Designing a nanobody against the toxin ParE1/3/4

How does a protein grip a surface that is partly oily and partly charged? This site on toxin ParE1/3/4 from Microcella mixes hydrocarbon side chains with acidic and basic ones across helices and strands. Burying the oily groups is generally favorable, while stripping water from a charge is costly unless a partner is waiting.

The target sequence, which may be a single domain of the toxin, is: MSGAGRLLRVAAEAKDDLRQLLEWSGTSYGPGARDDYEELIEQAIMALLANPEVQGSRRRDELSRGVRSFHLRGVLRRTVSDPRHALYFRYDDRTLTLLRVLHERQDPRL

The starting nanobody is: EVQLVESGGGLVQAGGSLRLSCVASGISLNTRLKAWYRQPPGNERDWVATISISETLYADSVKGRFTVSRDNAKNTLYLQMNSLEPEDTATYYCWDLFNQIWGQGTLVTVSS

Predicted starting complex, target first:
Amino acid sequence: MSGAGRLLRVAAEAKDDLRQLLEWSGTSYGPGARDDYEELIEQAIMALLANPEVQGSRRRDELSRGVRSFHLRGVLRRTVSDPRHALYFRYDDRTLTLLRVLHERQDPRL
Amino acid sequence: EVQLVESGGGLVQAGGSLRLSCVASGISLNTRLKAWYRQPPGNERDWVATISISETLYADSVKGRFTVSRDNAKNTLYLQMNSLEPEDTATYYCWDLFNQIWGQGTLVTVSS
Repeated sequence: MSGAGRLLRVAAEAKDDLRQLLEWSGTSYGPGARDDYEELIEQAIMALLANPEVQGSRRRDELSRGVRSFHLRGVLRRTVSDPRHALYFRYDDRTLTLLRVLHERQDPRL
Repeated sequence: EVQLVESGGGLVQAGGSLRLSCVASGISLNTRLKAWYRQPPGNERDWVATISISETLYADSVKGRFTVSRDNAKNTLYLQMNSLEPEDTATYYCWDLFNQIWGQGTLVTVSS
């Protein structure tokens, strides 16, 4: 039966990643940019909650078993013109866990 | 300081309606992902609905009966619950993604 949604969990590291990204966007480009990044991240998370394997979601088992990534440029109707961050996550039938939100230049193995 | 405070719970007969409120302080609700969860007595917390700027998702068990909305002027998220059933008895929580905070919950009891 369709329609059961997944619980969204956010790891402590991802919480810190999100805070830093939003602070950076607001201080670098103003509060409008922060709002745009929030919307972008919301759209990505809603897409992954609906389908964790949506187009743009990549297997990343080399990082850890079951890890996937989704680059924010994969969001189709976005107000941020050149997003440079990716979401890293794992999921099962009941839960989607956001693990990290990293700039594309960061090494996810750090 | 960021807080979420739920209200509007109470005792209602089956078939009745309630509207729950979640008032946010210290953050804006207009662009932030929010969700409603519920915890039936003696059971795990279940997902009810998620709202973003562009769409809303509902658990199958509440589709057509529950509606999430927001009032940005009051910084308040609502859960309108219609056609309530005894199985809807639970403590209802609102939740915010970006601040990772839960409200304290509001109890809904649906009697037959």

All structures are computed, and every verdict on binding is a prediction drawn from a modeled interface. Residues are numbered sequentially along each chain, not by an antibody scheme. Each trial alters the best design so far, called the reference, and all substitutions are in the binder. The first reference is the starting design, which has no reliable modeled pose.

1. Is T50H, in CDR2, predicted to strengthen or weaken binding? It is predicted to strengthen it greatly. The binder now settles into a definite pose, with His50 against the target's Met46 and Leu49. A ring reaches farther than threonine and offers a flat face, which probably suits this oily stretch of helix. T50H is carried forward.

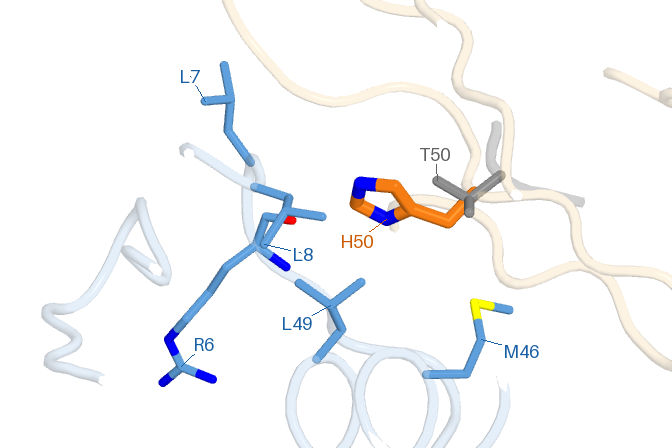
T50H is shown near target Arg6, Leu7, Leu8, Met46 and Leu49, with the old side chain gray, the new one orange and target residues blue, as in all the close-ups. Dashes in these pictures mark polar contacts in a single prediction; a bond that most other predictions lack is treated as absent in the text.

2. How does L97R, in CDR3, compare with the reference in predicted affinity? It falls far short. Leu97 rests on the target's Leu8, whereas the arginine variant has no dependable pose. The likely trouble is a charge placed in hydrocarbon surroundings. Leucine stays.

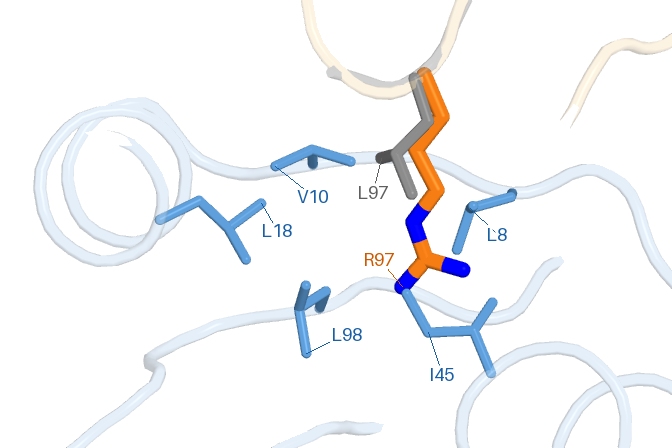
L97R, laid onto the earlier design's pose, is shown with target Leu8, Val10, Leu18, Ile45 and Leu98.

3. Does L33R, in CDR1, cost us any predicted binding? Yes, a great deal. Leu33 lies against the target's Glu42, Ile45 and Met46 and makes a backbone hydrogen bond with Glu42. With arginine, the model cannot place the binder reliably. The nearby glutamate might seem to invite a positive charge, but covering the oily residues appears to matter more. The reference stands.

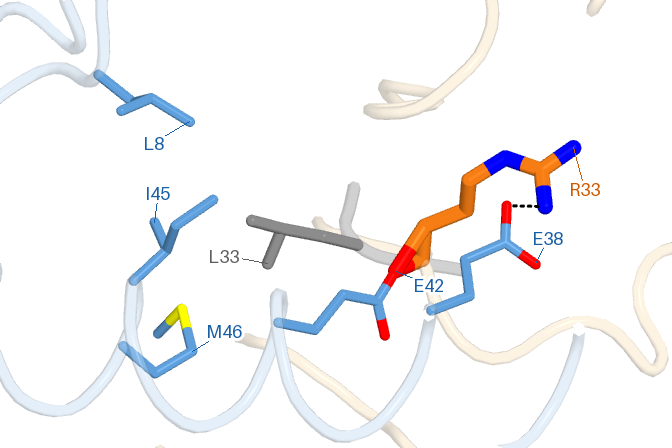
L33R is shown with target Leu8, Glu38, Glu42, Ile45 and Met46.

4. Could R32S and L33F in CDR1, with I53L in CDR2, give a tighter hold? No, the predicted hold stays similar. Ser32 gives up arginine's salt bridge to target Glu38, but also escapes the like charge of target Arg34. Phe33 keeps leucine's contacts and adds target Leu8, while Leu53 stays on target Glu39 and gains a backbone hydrogen bond with Glu42. Gains and losses may cancel, and none of the substitutions is kept.

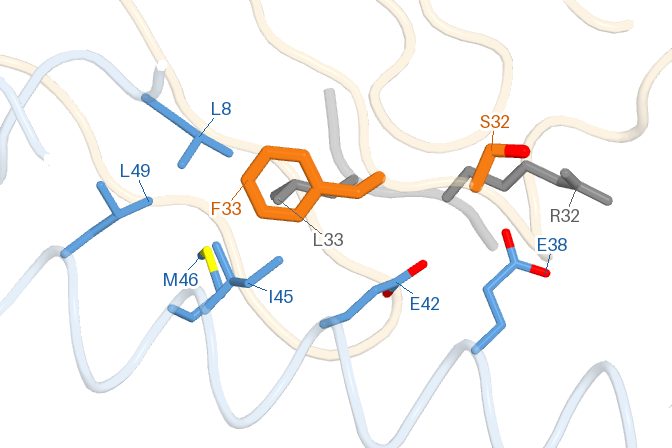
L33F and R32S are shown with target Leu8, Glu38, Glu42, Ile45, Met46 and Leu49.

5. Should we expect L57G, in CDR2, to strengthen or weaken binding? The prediction is a sharp weakening. Leu57 leans on the target's Met46, and with glycine no trustworthy pose emerges. Glycine removes the side chain and frees the backbone, either of which could unsettle the interface. Leu57 remains.

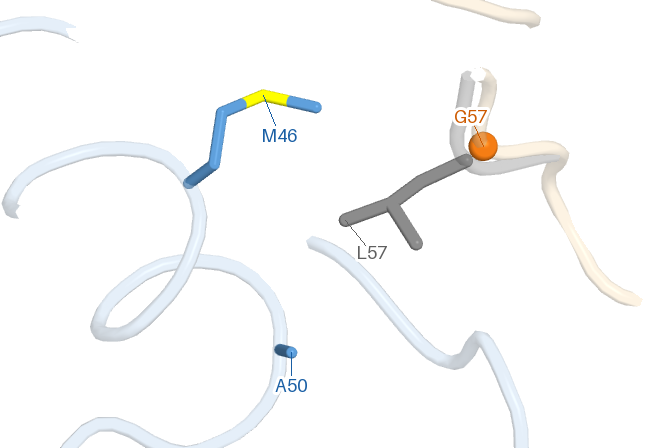
L57G, laid onto the earlier design's pose, is shown with target Met46 and Ala50.

6. How does S52I, also in CDR2, measure up in predicted affinity? It falls short of the reference. Ser52 sits on target Met46, and isoleucine extends that contact to Glu42 and Gln43. Meanwhile, the binder's Phe98 loses target Ile41. The branched side chain may crowd polar neighbors and disturb packing elsewhere, so touching more residues need not help. Serine stays.

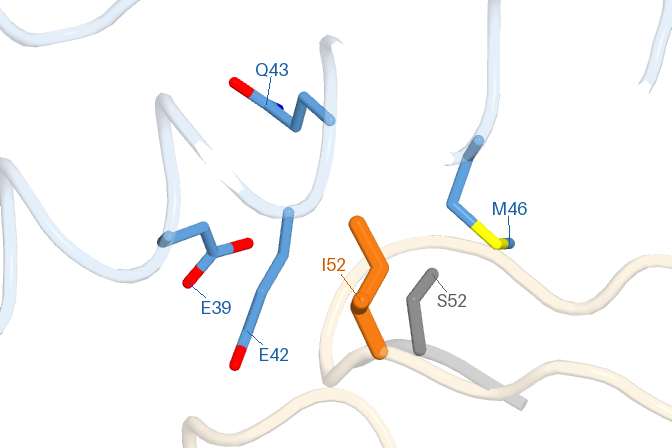
S52I is shown with target Glu39, Glu42, Gln43 and Met46.

7. Do I53L, E55Y and L97I together cost any predicted binding? Yes, binding is lost. The pose shifts: Leu53 reaches target Asp35 as well as Glu39, position 55 trades target Met46 for Glu39, and Ile97 adds target Ile45 to Leu8. New hydrogen bonds form to Glu39, but the binder's Arg32 loses its salt bridge to Glu38, and its Tyr37 loses a hydrogen bond to the Leu8 backbone. Those losses may outweigh the gains, though no single substitution can be blamed. All are dropped.

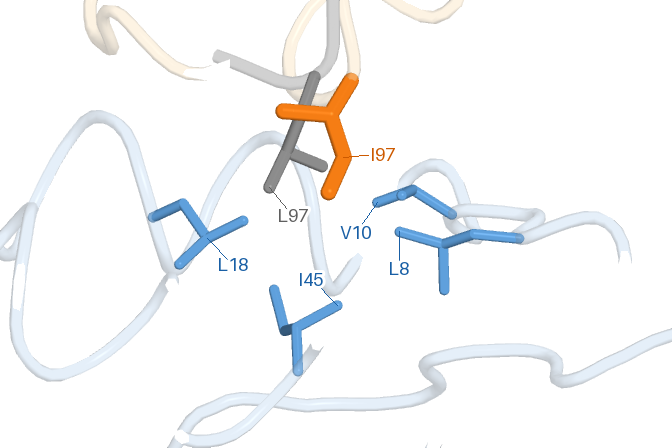
L97I is shown with target Leu8, Val10, Leu18 and Ile45.

8. Could H50L tighten the binder's grip? No, the predicted grip is looser. Histidine spans target Met46 and Leu49, while leucine keeps only Leu49. Shape seems to count for more here than oiliness alone, and His50 is retained.

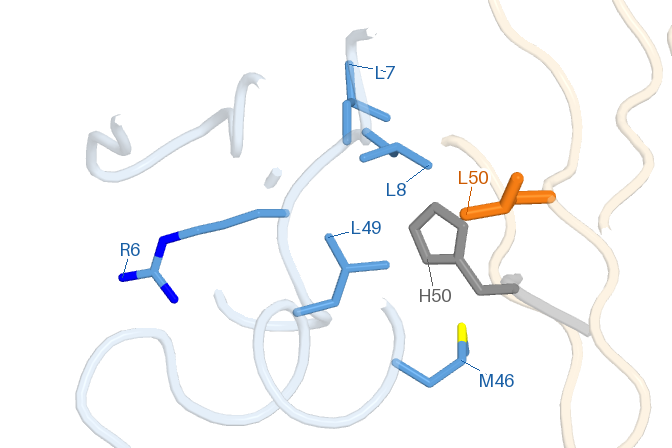
H50L is shown with target Arg6, Leu7, Leu8, Met46 and Leu49.

9. Is S52D predicted to strengthen or weaken binding? It is predicted to weaken it. Aspartate touches target Met46 just as serine does, and the binder's Leu57 even gains target Ala50, so the contacts do not explain the decline. A negative charge may be unwelcome near the target's glutamates. Ser52 stays.

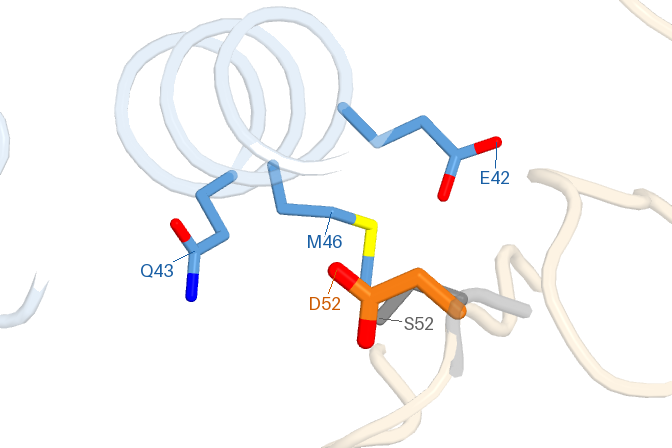
S52D is shown with target Glu42, Gln43 and Met46.

10. Where do R32Y, L33K and I51A together leave predicted affinity? Far below the reference, with no reliable pose. They remove Arg32's salt bridge to target Glu38, Leu33's oily cover over target Ile45 and Met46, and Ile51's glancing contact with that helix. Lysine at 33 recalls the arginine of trial 3, but this trial cannot isolate its part. None is kept.

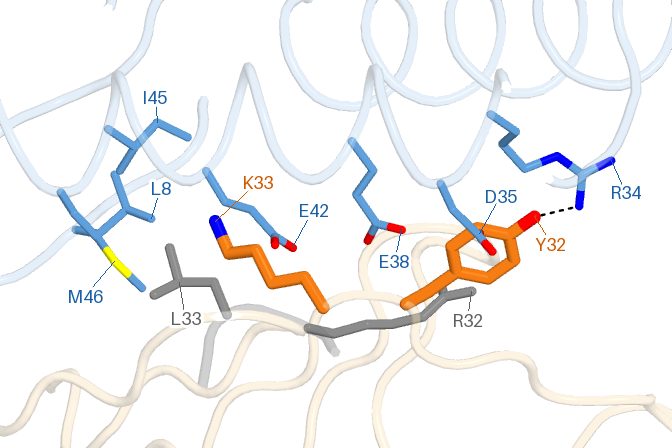
L33K and R32Y are shown with target Leu8, Arg34, Asp35, Glu38, Glu42, Ile45 and Met46.

11. Is there a predicted cost to combining H50T, I53R and, in CDR3, F98Y? Yes, binding declines. Arg53 forms salt bridges with target Asp36 and Glu39, but Thr50 lets go of target Leu49. Where Phe98 lies against target Leu22, Glu38, Ile41 and Glu42, tyrosine meets only Leu18. The lost packing plausibly outweighs the new charge pairs, and the reference is unchanged.

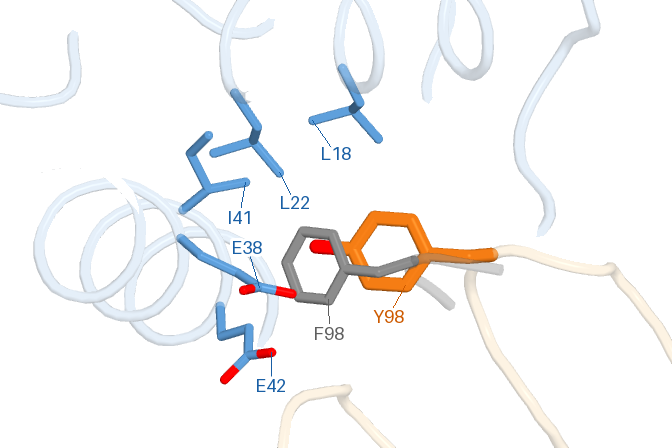
F98Y is shown with target Leu18, Leu22, Glu38, Ile41 and Glu42.

12. Could L97F give a firmer hold on the target? Yes, the predicted hold is much firmer. Leucine rests on target Leu8 alone, but phenylalanine also reaches Val10, Leu18, Ile41, Ile45 and Leu98. The ring appears to fill an oily pocket between the target's strands and helices, which would also explain why arginine fares poorly here. L97F joins the reference.

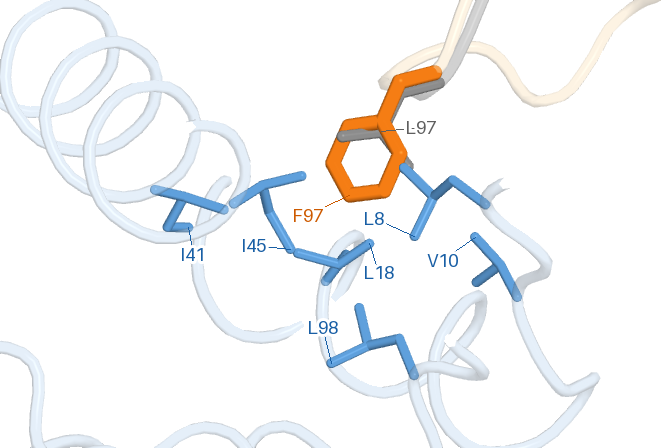
L97F is shown with target Leu8, Val10, Leu18, Ile41, Ile45 and Leu98.

13. Are I53K, A59L and F98W together predicted to strengthen or weaken binding? They are predicted to strengthen it. Ile53 only grazes target Glu42 in this reference, whereas lysine forms a salt bridge with Glu39. Trp98 keeps phenylalanine's contacts, adds target Leu18 and hydrogen-bonds to Glu42, as its oily ring with a polar NH is suited to do. Position 59 has no lasting target contact before or after. Some packing is lost at binder positions 33, 52 and 97, yet the set is carried forward, with the credit undivided.

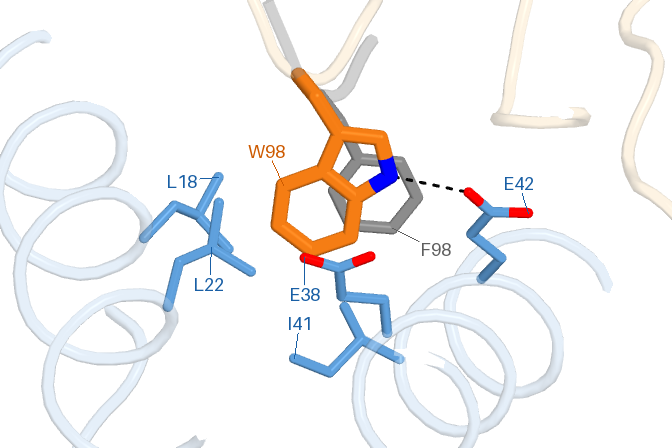
F98W is shown with target Leu18, Leu22, Glu38, Ile41 and Glu42.

14. How does the reversal F97L compare in predicted affinity? It falls short of the reference. Leucine merely brushes target Leu8, Val10, Leu18 and Ile45, where the ring packs well, and misses target Leu98. Gains at the binder's Leu33 and His50 do not compensate. The pocket seems to need the larger side chain, so Phe97 stays.

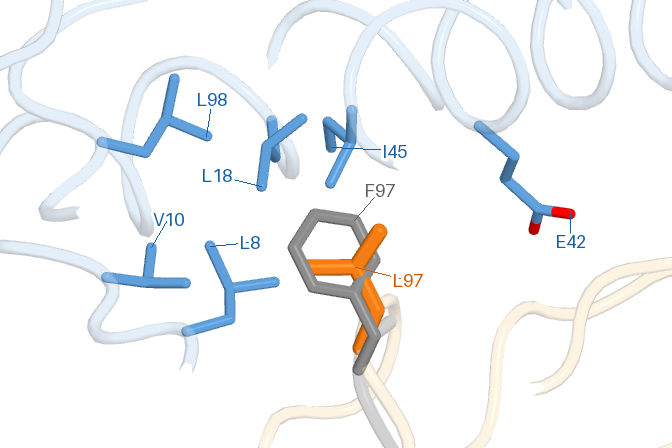
F97L is shown with target Leu8, Val10, Leu18, Glu42, Ile45 and Leu98.

15. Does L57F cost any predicted binding? Yes, the loss is large. Leucine covers target Met46 and Ala50, but phenylalanine keeps only Met46. The binder's Lys53 loses its salt bridge, and its Trp47 and Glu55 slip off target Leu7 and Met46, respectively. Although Arg32 gains a salt bridge to target Glu42, the ring may be too bulky for the binder to seat well. Leucine is kept.

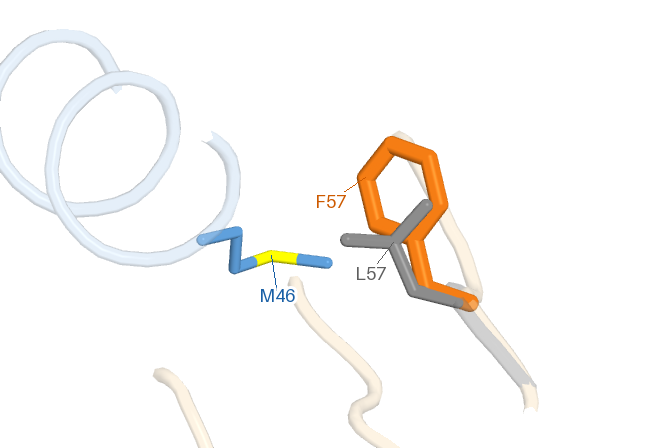
L57F is shown with target Met46, the old binder laid onto the new pose.

16. Could Q100Y, in CDR3, make for a tighter hold? No, the predicted hold is about the same. Tyrosine meets target Val10 and Lys15, just as glutamine does. The binder's Arg45 gains a backbone hydrogen bond with target Arg94, while its Leu33, Trp95 and Phe97 each shed some packing, perhaps an even trade. Gln100 stays.

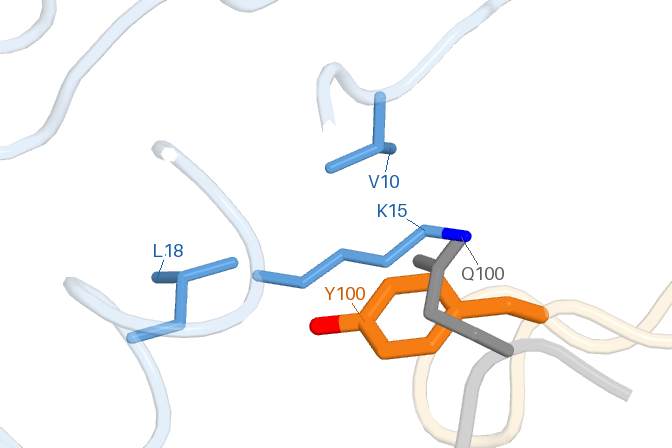
Q100Y is shown with target Val10, Lys15 and Leu18.

The best design overall comes from trial 13 and carries T50H, I53K, A59L, L97F and F98W. Its modeled interface is confident, and it is predicted to bind far better than the start.

Its sequence is: EVQLVESGGGLVQAGGSLRLSCVASGISLNTRLKAWYRQPPGNERDWVAHISKSETLYLDSVKGRFTVSRDNAKNTLYLQMNSLEPEDTATYYCWDFWNQIWGQGTLVTVSS

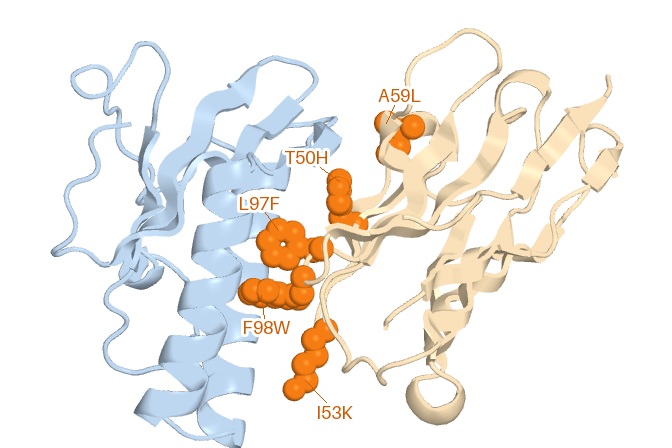
The whole final complex is shown with the target pale blue, the binder pale orange and side chains that differ from the start as orange spheres.

So what does this target want? The predictions favor phenylalanine at binder position 97, filling the pocket of target Leu8, Val10, Leu18, Ile45 and Leu98. Around target Met46, they favor histidine at 50, a small neutral serine at 52 and a medium-sized leucine at 57. Position 33 suits an oily side chain over target Ile45, and the binder's Tyr37, Trp47 and Trp95 cover the strand around Leu7 and Leu8.

Along the target's acidic patch, the favored design pairs Arg32 with Asp35 and Glu38, Lys53 with Glu39, and Trp98 with Glu42, though none of these choices is tested alone. The predictions argue against positive charge at 33 or 97, isoleucine or aspartate at 52, leucine at 50, and glycine or phenylalanine at 57. They favor fitting the oily surface closely and placing positive charges where the target's acids can meet them.